Q: The target is a putative spliceosomal U5 snRNP-specific protein from Trypanosoma, possibly just one domain: MTELTRLHSAWDVDRHIVLEGEKLVLIRFSHYGEATEQEEDMAHTLSTRQIDEVLVALAPKVRKYCTIYVVSTLEVPEFNVMYELGHSREPFAVMFFYRNAHIRVDVGTGNNNKINFVVSEDELLSIADAAYRAGRSGKTIAYSEKKFTTAAVRR

The starting nanobody, numbered sequentially along its chain: QVKLQESGGGLVQPGGSLRLSCASSVPFGPNTILGWYRQAPGKQRELVAGINSAGNTHYADSVKGRFTISRDDAKNTVFLQMNSLTTEDTAVYYCNAYLDGPDSVRVYWGQGTQVTVSS

Backbone model:
């Protein structure tokens, strides 16, 4: 059993991004992740579940250089406008930060700001490693060896 | 500690049926999403079916119309009814529980049960 720590406020999110001086900070934002009564929302809830399952598996492998947090965009709405989060067509977003800088990752989709589609554990490991290396080199954009087509991006 | 144990796997001929069960050591909570995954040799683990606490379901396209997930919270058990099986359904099937708690997300996996579809 492994667990992902939830942050509860914009202050907590900012604090963990600003004060982490050594590790990559990975934050998964989601509007979905709770039980729902509607079948349409079940597909979006399952997408958040799927990436969280990947993150749980990833966490022990990256423990020395990456820390992972989850955030509800309903509980913490303050970042929604800035990062275009919390809308119905995007079940989740994975974002990377290093020493108070947002690290963008070019995975070939044209959206370098976030990972908002399900990827495998090995794929996310490669992406996180690229983000960490870029941050350590003083860069704010990383290039993933694994590239995805527009068809892999959900909308 | 939640423990999940699958049963009901085995050898079956094409066109046949199997019913998988997964028993939990503790009651499922109100924010628990249950699922079945499978992994064929040389392939990545894939979601087969999911069911939330309200009873809403989701299926992979490859199994829609043939497989049915259900849950019995009184017995702390989730089921997968598999009909019209083909050799493409041969895999280890895993039960999964996703708990979306107030302070953390937790994920539990069963040990898996082998399903082999062969003549």
């Amino acid at each position: 059993m492994t667990e992902l720590t939830r942050l509860h406020s914009a202050w907590d999110v900012d604090r963990h991004i600003v004060l982490e001086g050594e590790k990559l900070v990975l934050i998964r934002f989601s509007h979905y992740g709770e039980a729902t009564e509607q079948e349409e929302d079940m597909a979006h809830t399952l997408s958040t579940r799927q990436i969280d399952e990947v993150l749980v598996a990833l966490a022990p492998k990256v423990r020395k250089y990456c820390t992972i947090y989850v955030v509800s965009t309903l509980e913490v709405p303050e970042f929604n406008v800035m990062y275009e989060l919390g809308h119905s067509r995007e079940p989740f977003a994975v974002m990377f930060f290093y020493r108070n800088a947002h690290i963008r990752v070019d995975v070939g989709t044209g959206n370098n700001n976030k990972i908002n589609f399900v990827v495998s554990e090995d794929e996310l490991l490669s992406i996180a490693d690229a983000a960490y290396r870029a941050g350590r080199s003083g860069k704010t954009i990383a290039y993933s060896e694994k590239k995805f087509t527009t068809a892999a991006v959900r909308r | 500690q939640v423990k999940l144990q699958e049963s009901g796997g085995g050898l079956v001929q094409p066109g046949g049926s199997l019913r998988l069960s997964c028993a939990s050591s503790v009651p499922f909570g109100p924010n628990t999403i249950l699922g079945w995954y499978r992994q064929a040799p040389g392939k990545q683990r894939e979601l087969v079916a999911g069911i939330n606490s309200a009873g809403n379901t989701h299926y992979a396209d490859s199994v829609k119309g043939r497989f049915t997930i259900s849950r019995d919270d009184a017995k702390n058990t989730v089921f997968l009814q598999m009909n019209s099986l083909t050799t493409e359904d041969t895999a280890v099937y895993y039960c999964n529980a996703y708990l979306d708690g107030p302070d953390s997300v937790r994920v539990y996996w069963g040990q898996g049960t082998q399903v082999t579809v062969s003549s």

A: All structures and binding effects here come from computation; none is measured.

Q: Briefly: Ser53→Gln in the binder's CDR2, and binding?

A: No predicted effect. Serine only grazes target Ala35, and glutamine finds no steady partner. Neighbouring binder Asn52 and Asn56 lose hydrogen bonds to the target backbone, apparently at little cost. The starting design remains the current lead.

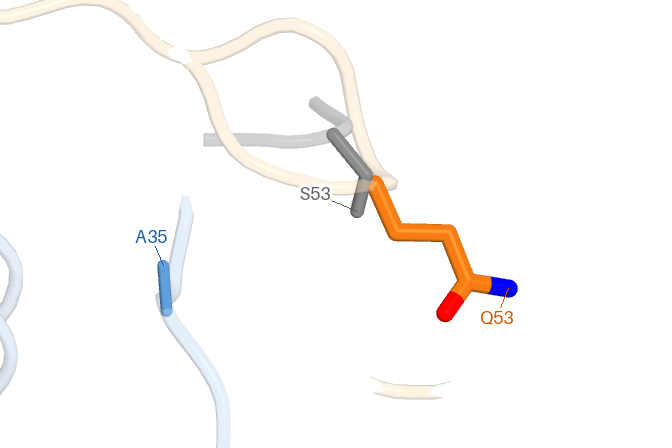
Ser53→Gln near target Ala35, with the old side chain gray, the new one orange and target residues blue. Here and below, any dashes link polar atoms that lie close in one sampled model; the text counts only contacts that most of the models share.

Q: Would Asn56→Arg/Ser104→Ala make the binder better?

A: Probably, yes, and this becomes the current lead. In CDR2, Asn56 hydrogen-bonds to the backbone of target Thr36 and Glu37, whereas arginine rests against Glu37. In CDR3, alanine loses serine's hydrogen bond to target Glu3 but still touches it. A positive charge may suit the target's acidic loop, though the mutations' contributions can't be separated.

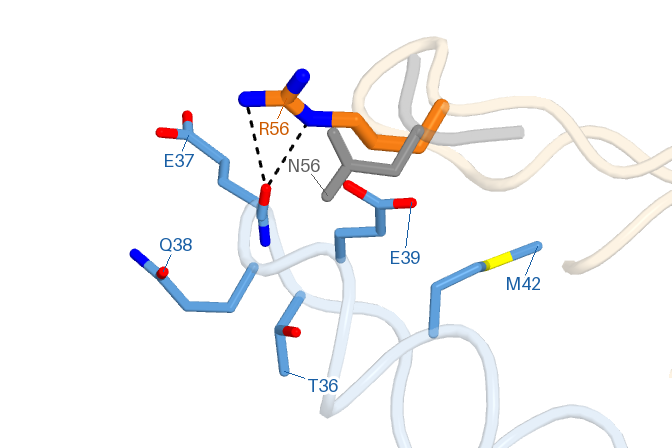
Asn56→Arg beside target Thr36, Glu37, Gln38, Glu39 and Met42.

Q: Could Asp103→Asn in CDR3 give the binder a tighter hold?

A: No, the predicted hold stays similar, so the current lead stands. Both residues pair backbone to backbone with target Arg6 and hydrogen-bond to target His8, suggesting the charge is dispensable.

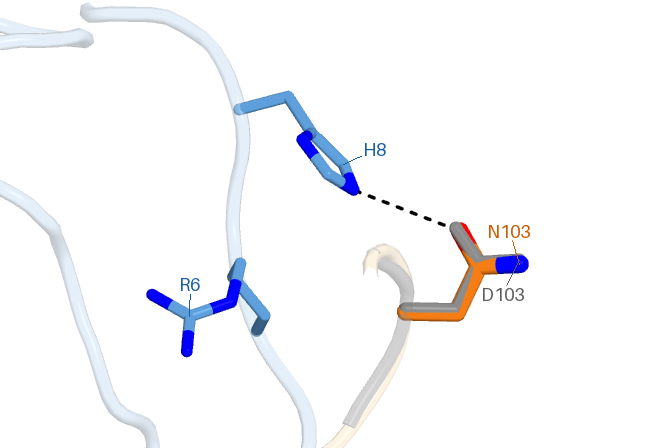
Asp103→Asn with target Arg6 and His8.

Q: Is binding better after His58→Tyr in CDR2, or not?

A: Not better; it is predicted to be unchanged, and histidine stays. Either ring lies against Met42 and Leu46, a hydrophobic patch on a target helix. Binder Ser53 gains a hydrogen bond to target Glu34, without evident benefit.

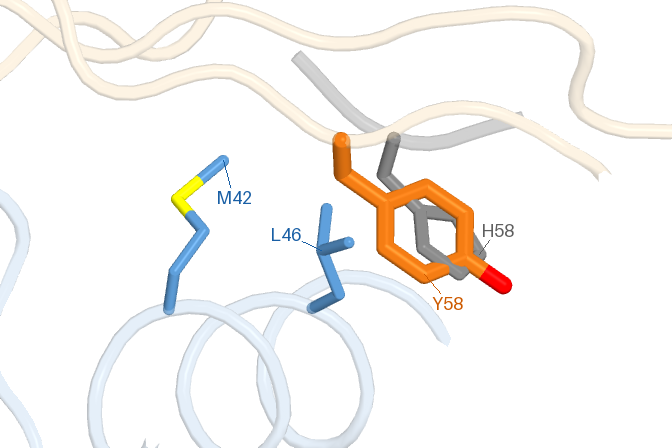
His58→Tyr against target Met42 and Leu46.

Q: Were the binder to carry Thr32→Val/Ile33→Val/Arg106→Tyr, how would it fare?

A: Likely on par with the current lead, which is kept. In CDR1, position 32 has no steady target contact either way, and Val33 leans on target Arg49 as isoleucine does. In CDR3, tyrosine keeps arginine's packing against target Glu3 without the salt bridge, so that charge pair seems optional.

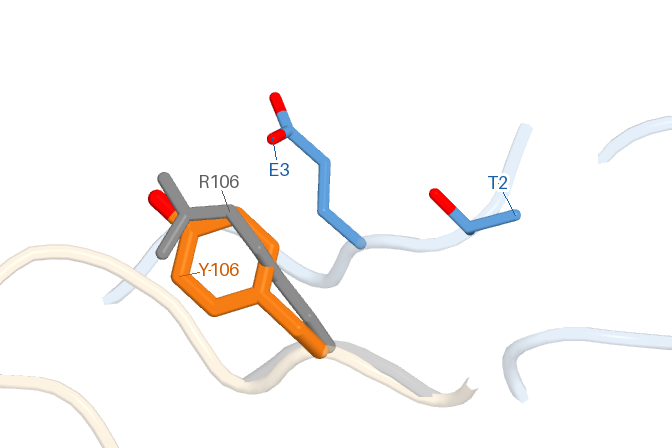
Arg106→Tyr near target Thr2 and Glu3.

Q: Briefly: Ser53→Tyr/His58→Ile, and binding?

A: The pair impairs predicted binding and is dropped. Tyr53 just brushes target Ala35 and Thr36, where serine has no steady contact, and Ile58 meets target Met42 and Leu46 as histidine does. Farther off, binder Asp103 loses its hydrogen bond to target His8. Tyrosine's bulk or isoleucine's branching might fit poorly, but the contacts don't settle it.

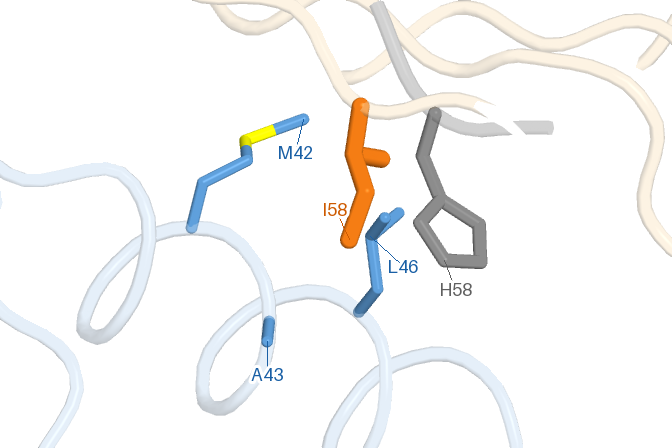
His58→Ile with target Met42, Ala43 and Leu46.

Q: Would Leu34→Ile/Asp103→Leu make the binder better?

A: Probably not; it looks unchanged, and neither is adopted. Position 34 in CDR1 hardly reaches target Arg49 with either side chain. Leu103 gives up the hydrogen bond to target His8 but keeps the backbone pairing with target Arg6, which may be what matters more.

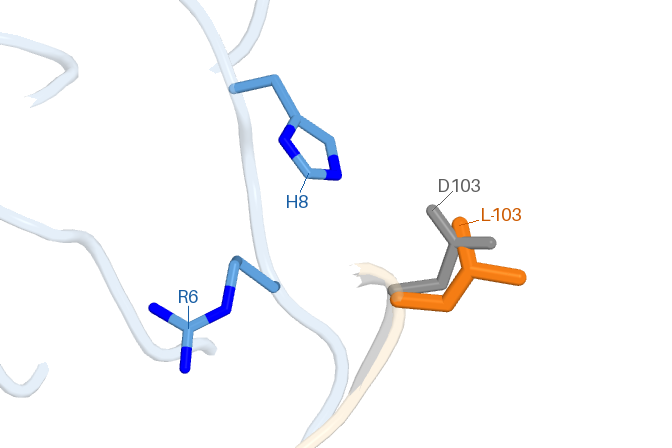
Asp103→Leu beside target Arg6 and His8.

Q: Could Leu34→Tyr/Pro102→Asp/Val105→Arg tighten the hold?

A: No, a far looser hold is predicted, with no reliable bound arrangement, so the current lead stays. There, the CDR3 backbone at Pro102 hydrogen-bonds to target His8, while Val105 pairs with target Leu4's backbone and nestles against Leu4 and Asp52. Arginine may not fit that space, losing proline may loosen the loop, or Tyr34 may crowd the nanobody's core.

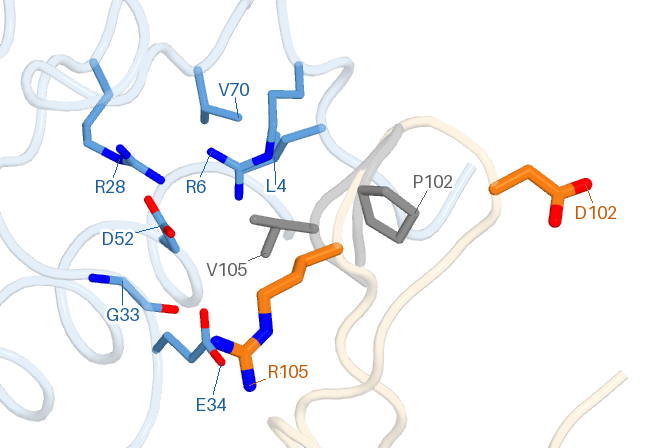
Val105→Arg/Pro102→Asp laid onto the earlier design's pose, with target residues including Leu4, Arg6 and Asp52.

Q: Is binding better after Arg56→Asn/His58→Tyr/Ala104→Ser, or not?

A: Not better; the prediction is about level, and the current lead holds. Asn56 swaps packing on target Glu37 for a hydrogen bond to target Thr36's backbone, and Ser104 regains its bond to target Glu3. Tyr58 touches target Leu46 but no longer Met42. Since this undoes both earlier mutations without a clear penalty, their advantage may be modest or depend on context.

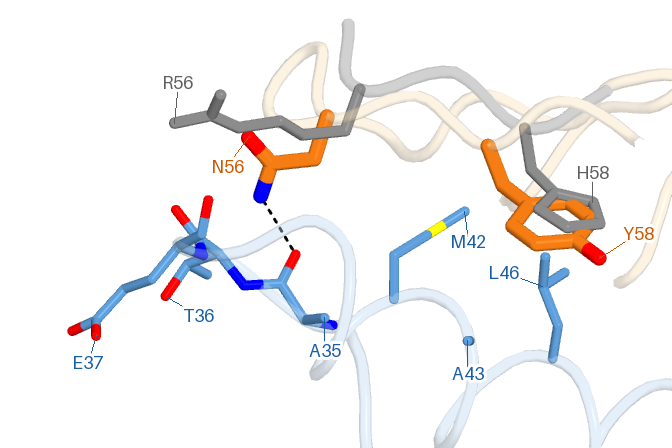
Arg56→Asn/His58→Tyr with target Thr36, Glu37, Met42 and Leu46.

Q: Were the binder to carry Asn52→Asp/Tyr98→Arg/Ala104→Ser, how would it fare?

A: Likely far worse than the current lead; no dependable binding position emerges, and it is discarded. In the lead, Asn52 touches target Met42, and CDR3's Tyr98 lies against target Arg49 and Asp52, hydrogen-bonding to the latter. Arg98 could repel Arg49, while the binder's new aspartate would sit near the target's acidic loop. Ser104, tolerated before, is the least likely cause.

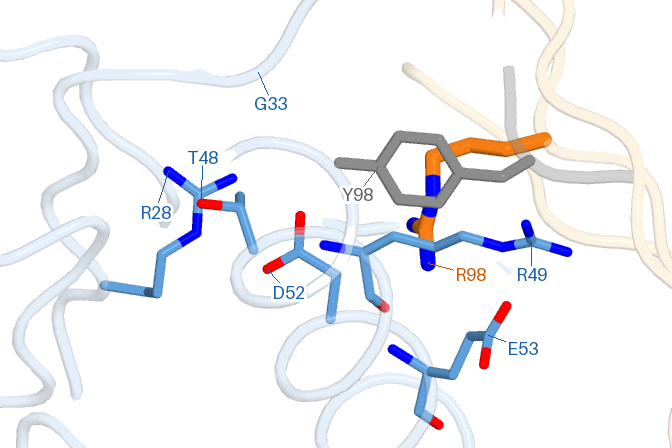
Tyr98→Arg laid onto the earlier design's pose, near target Thr48, Arg49, Asp52 and Glu53.

Q: Briefly: Leu34→Ile alone, and binding?

A: No computed effect, so leucine stays. Both only skim target Arg49. This position usually points into a nanobody's core, where a similar hydrophobic residue could serve equally well.

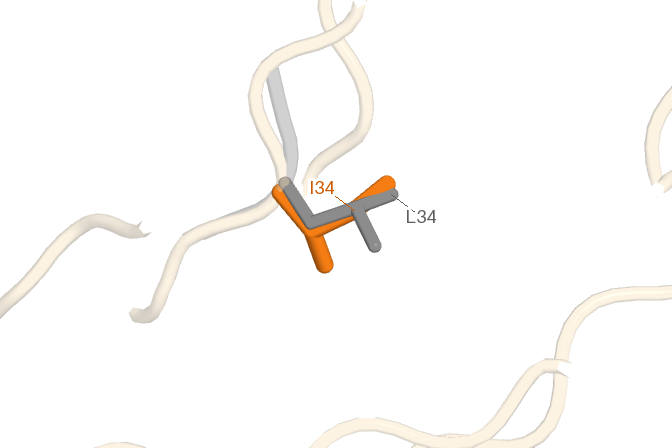
Leu34→Ile, with no target residue close enough to be drawn.

Q: Would His58→Phe/Tyr98→Leu/Asp100→Glu make the binder better?

A: Probably not; it looks far worse, lacks a trustworthy bound model and is set aside. Leu98 cannot make tyrosine's hydrogen bond to target Asp52. In CDR3, glutamate's extra length could upset Asp100's salt bridge with target Arg6 and its bond to target Glu34's backbone. Phe58 resembles the tolerated tyrosine. Replacing Tyr98 again accompanies a large predicted loss, though never on its own.

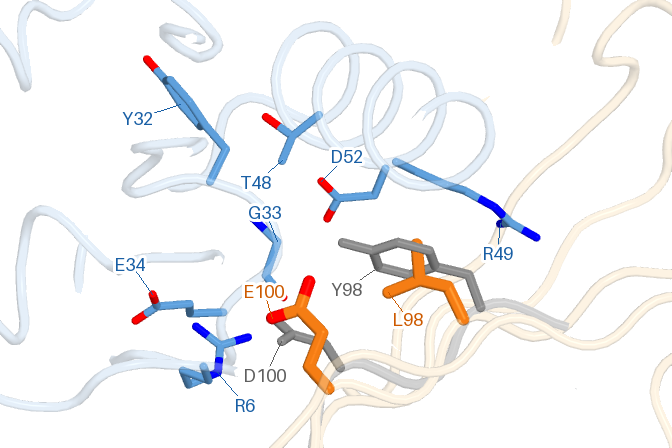
Asp100→Glu/Tyr98→Leu with target residues including Arg6, Glu34, Arg49 and Asp52.

Q: Could Leu34→Asp/Ala104→Asn give a tighter hold?

A: No, the modelled hold is far looser, and neither is kept. Asp34, like leucine, scarcely meets target Arg49. Asn104 adds a hydrogen bond to target Glu3, while binder Arg106 loses its salt bridge there, a loss tolerated earlier. The contacts explain little; a charge buried in the nanobody's core is a plausible cause.

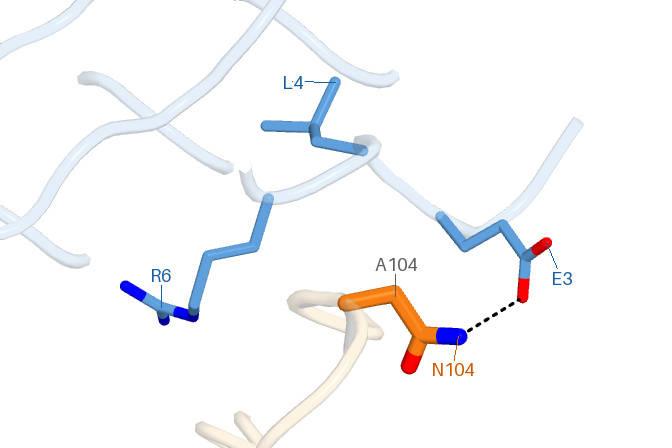
Ala104→Asn with target Glu3, Leu4 and Arg6.

Q: Is binding better after Ile33→Val/His58→Leu/Leu99→Asp, or not?

A: Far better in the prediction, making this the current lead. Leu58 keeps histidine's contacts with target Met42 and Leu46 and also reaches Ala43. Its nonpolar side chain may fit this patch better than a ring or isoleucine does. Val33 still touches target Arg49. Position 99 has no steady target contact before or after, though aspartate could influence CDR3's shape. No single mutation can take the credit.

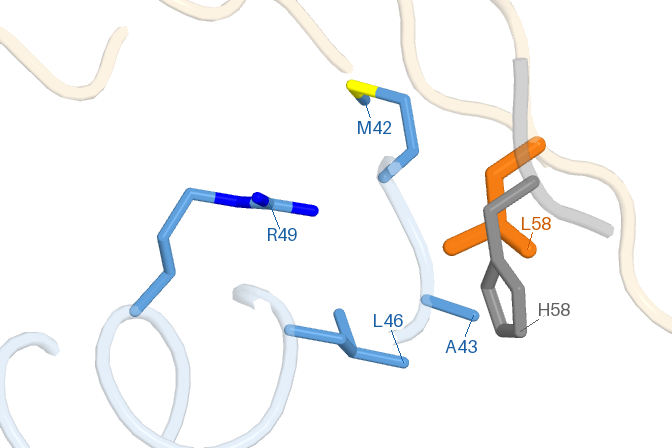
His58→Leu against target Met42, Ala43, Leu46 and Arg49.

Q: Were the binder to carry Asp100→Asn, how would it fare?

A: Likely better than the current lead, which it replaces. Aspartate forms a salt bridge with target Arg6 and touches target Tyr32. Asparagine hydrogen-bonds to Arg6 and to the backbone of target Tyr32 and Gly33, also packing against Gly33. Its amide can donate hydrogen bonds, and losing the charge may ease repulsion from target Glu34.

Other contacts shift too. Binder Asn31 now meets target Glu34, Val33 moves from target Arg49 to Thr45, framework Tyr37 switches its hydrogen bond from target Glu53 to Arg49, and Val107 leaves target Val56.

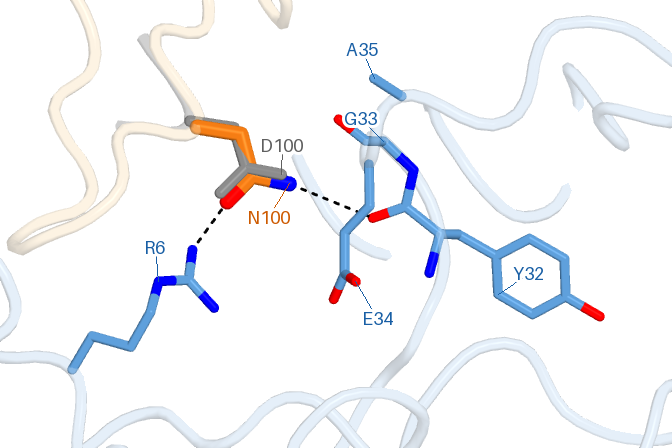
Asp100→Asn with target Arg6, Tyr32, Gly33, Glu34 and Ala35.

Q: Briefly: Gly50→Ala/Asp103→Ile/Val107→Ala, and binding?

A: They greatly impair predicted binding, so the current lead stays. In CDR2, Ala50 presses on target Leu46, which glycine only grazes. Ile103 keeps the backbone pairing with target Arg6 but loses the His8 bond, as the tolerated leucine does. In CDR3, Ala107 gives up valine's packing on target Glu53 and merely brushes Met1. Binder Val33 and Val105 lose packing on target Thr45 and Leu4 respectively, although Arg56 gains a bond to target Glu40's backbone. Crowding at 50, branching at 103 or a gap at 107 could each contribute.

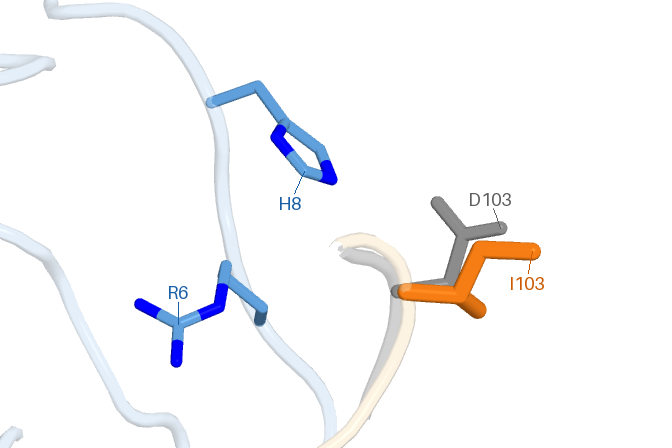
Asp103→Ile beside target Arg6 and His8.

Q: Which design comes out best overall?

A: The one carrying Ile33→Val/Asn56→Arg/His58→Leu/Leu99→Asp/Asp100→Asn/Ser104→Ala, predicted to bind far better than the start, with a confidently modelled interface: QVKLQESGGGLVQPGGSLRLSCASSVPFGPNTVLGWYRQAPGKQRELVAGINSAGRTLYADSVKGRFTISRDDAKNTVFLQMNSLTTEDTAVYYCNAYDNGPDAVRVYWGQGTQVTVSS

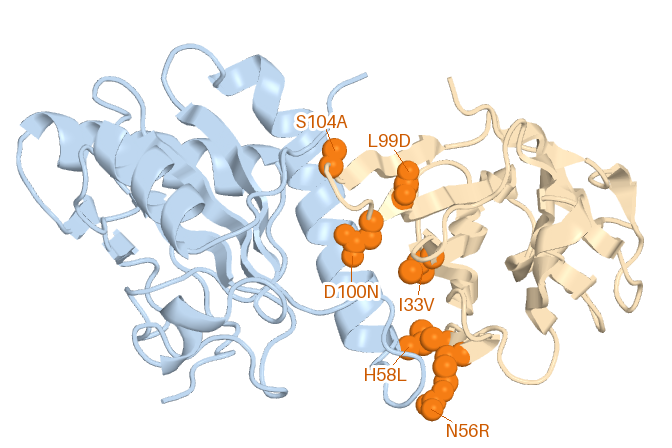
The whole final complex, target pale blue and binder pale orange, with side chains that differ from the start as orange spheres.

Q: What does this target want from a binder?

A: The predictions favor a CDR3 whose backbone, from Gly101 to Val105, hydrogen-bonds along target Leu4, Arg6 and His8. They favor a neutral amide at binder position 100, the only gain traced to one mutation. Tyr98 appears to suit target Arg49 and Asp52, with framework Tyr37 and Trp109 bonding to target Arg49 and Glu53. Binder Leu47 and Leu58 supply nonpolar cover for the target's helical patch around Leu46, and Arg56 may suit the adjacent acidic loop.

Binder positions 103, 104 and 106 tolerate some variation, so not every hydrogen bond or salt bridge seems necessary. The predictions lean toward leucine or isoleucine at 34, and against replacing Tyr98, Pro102 or Val105, putting a charge at 52, enlarging Gly50 or shrinking Val107. Those cautions all come from combined mutations, so each remains tentative.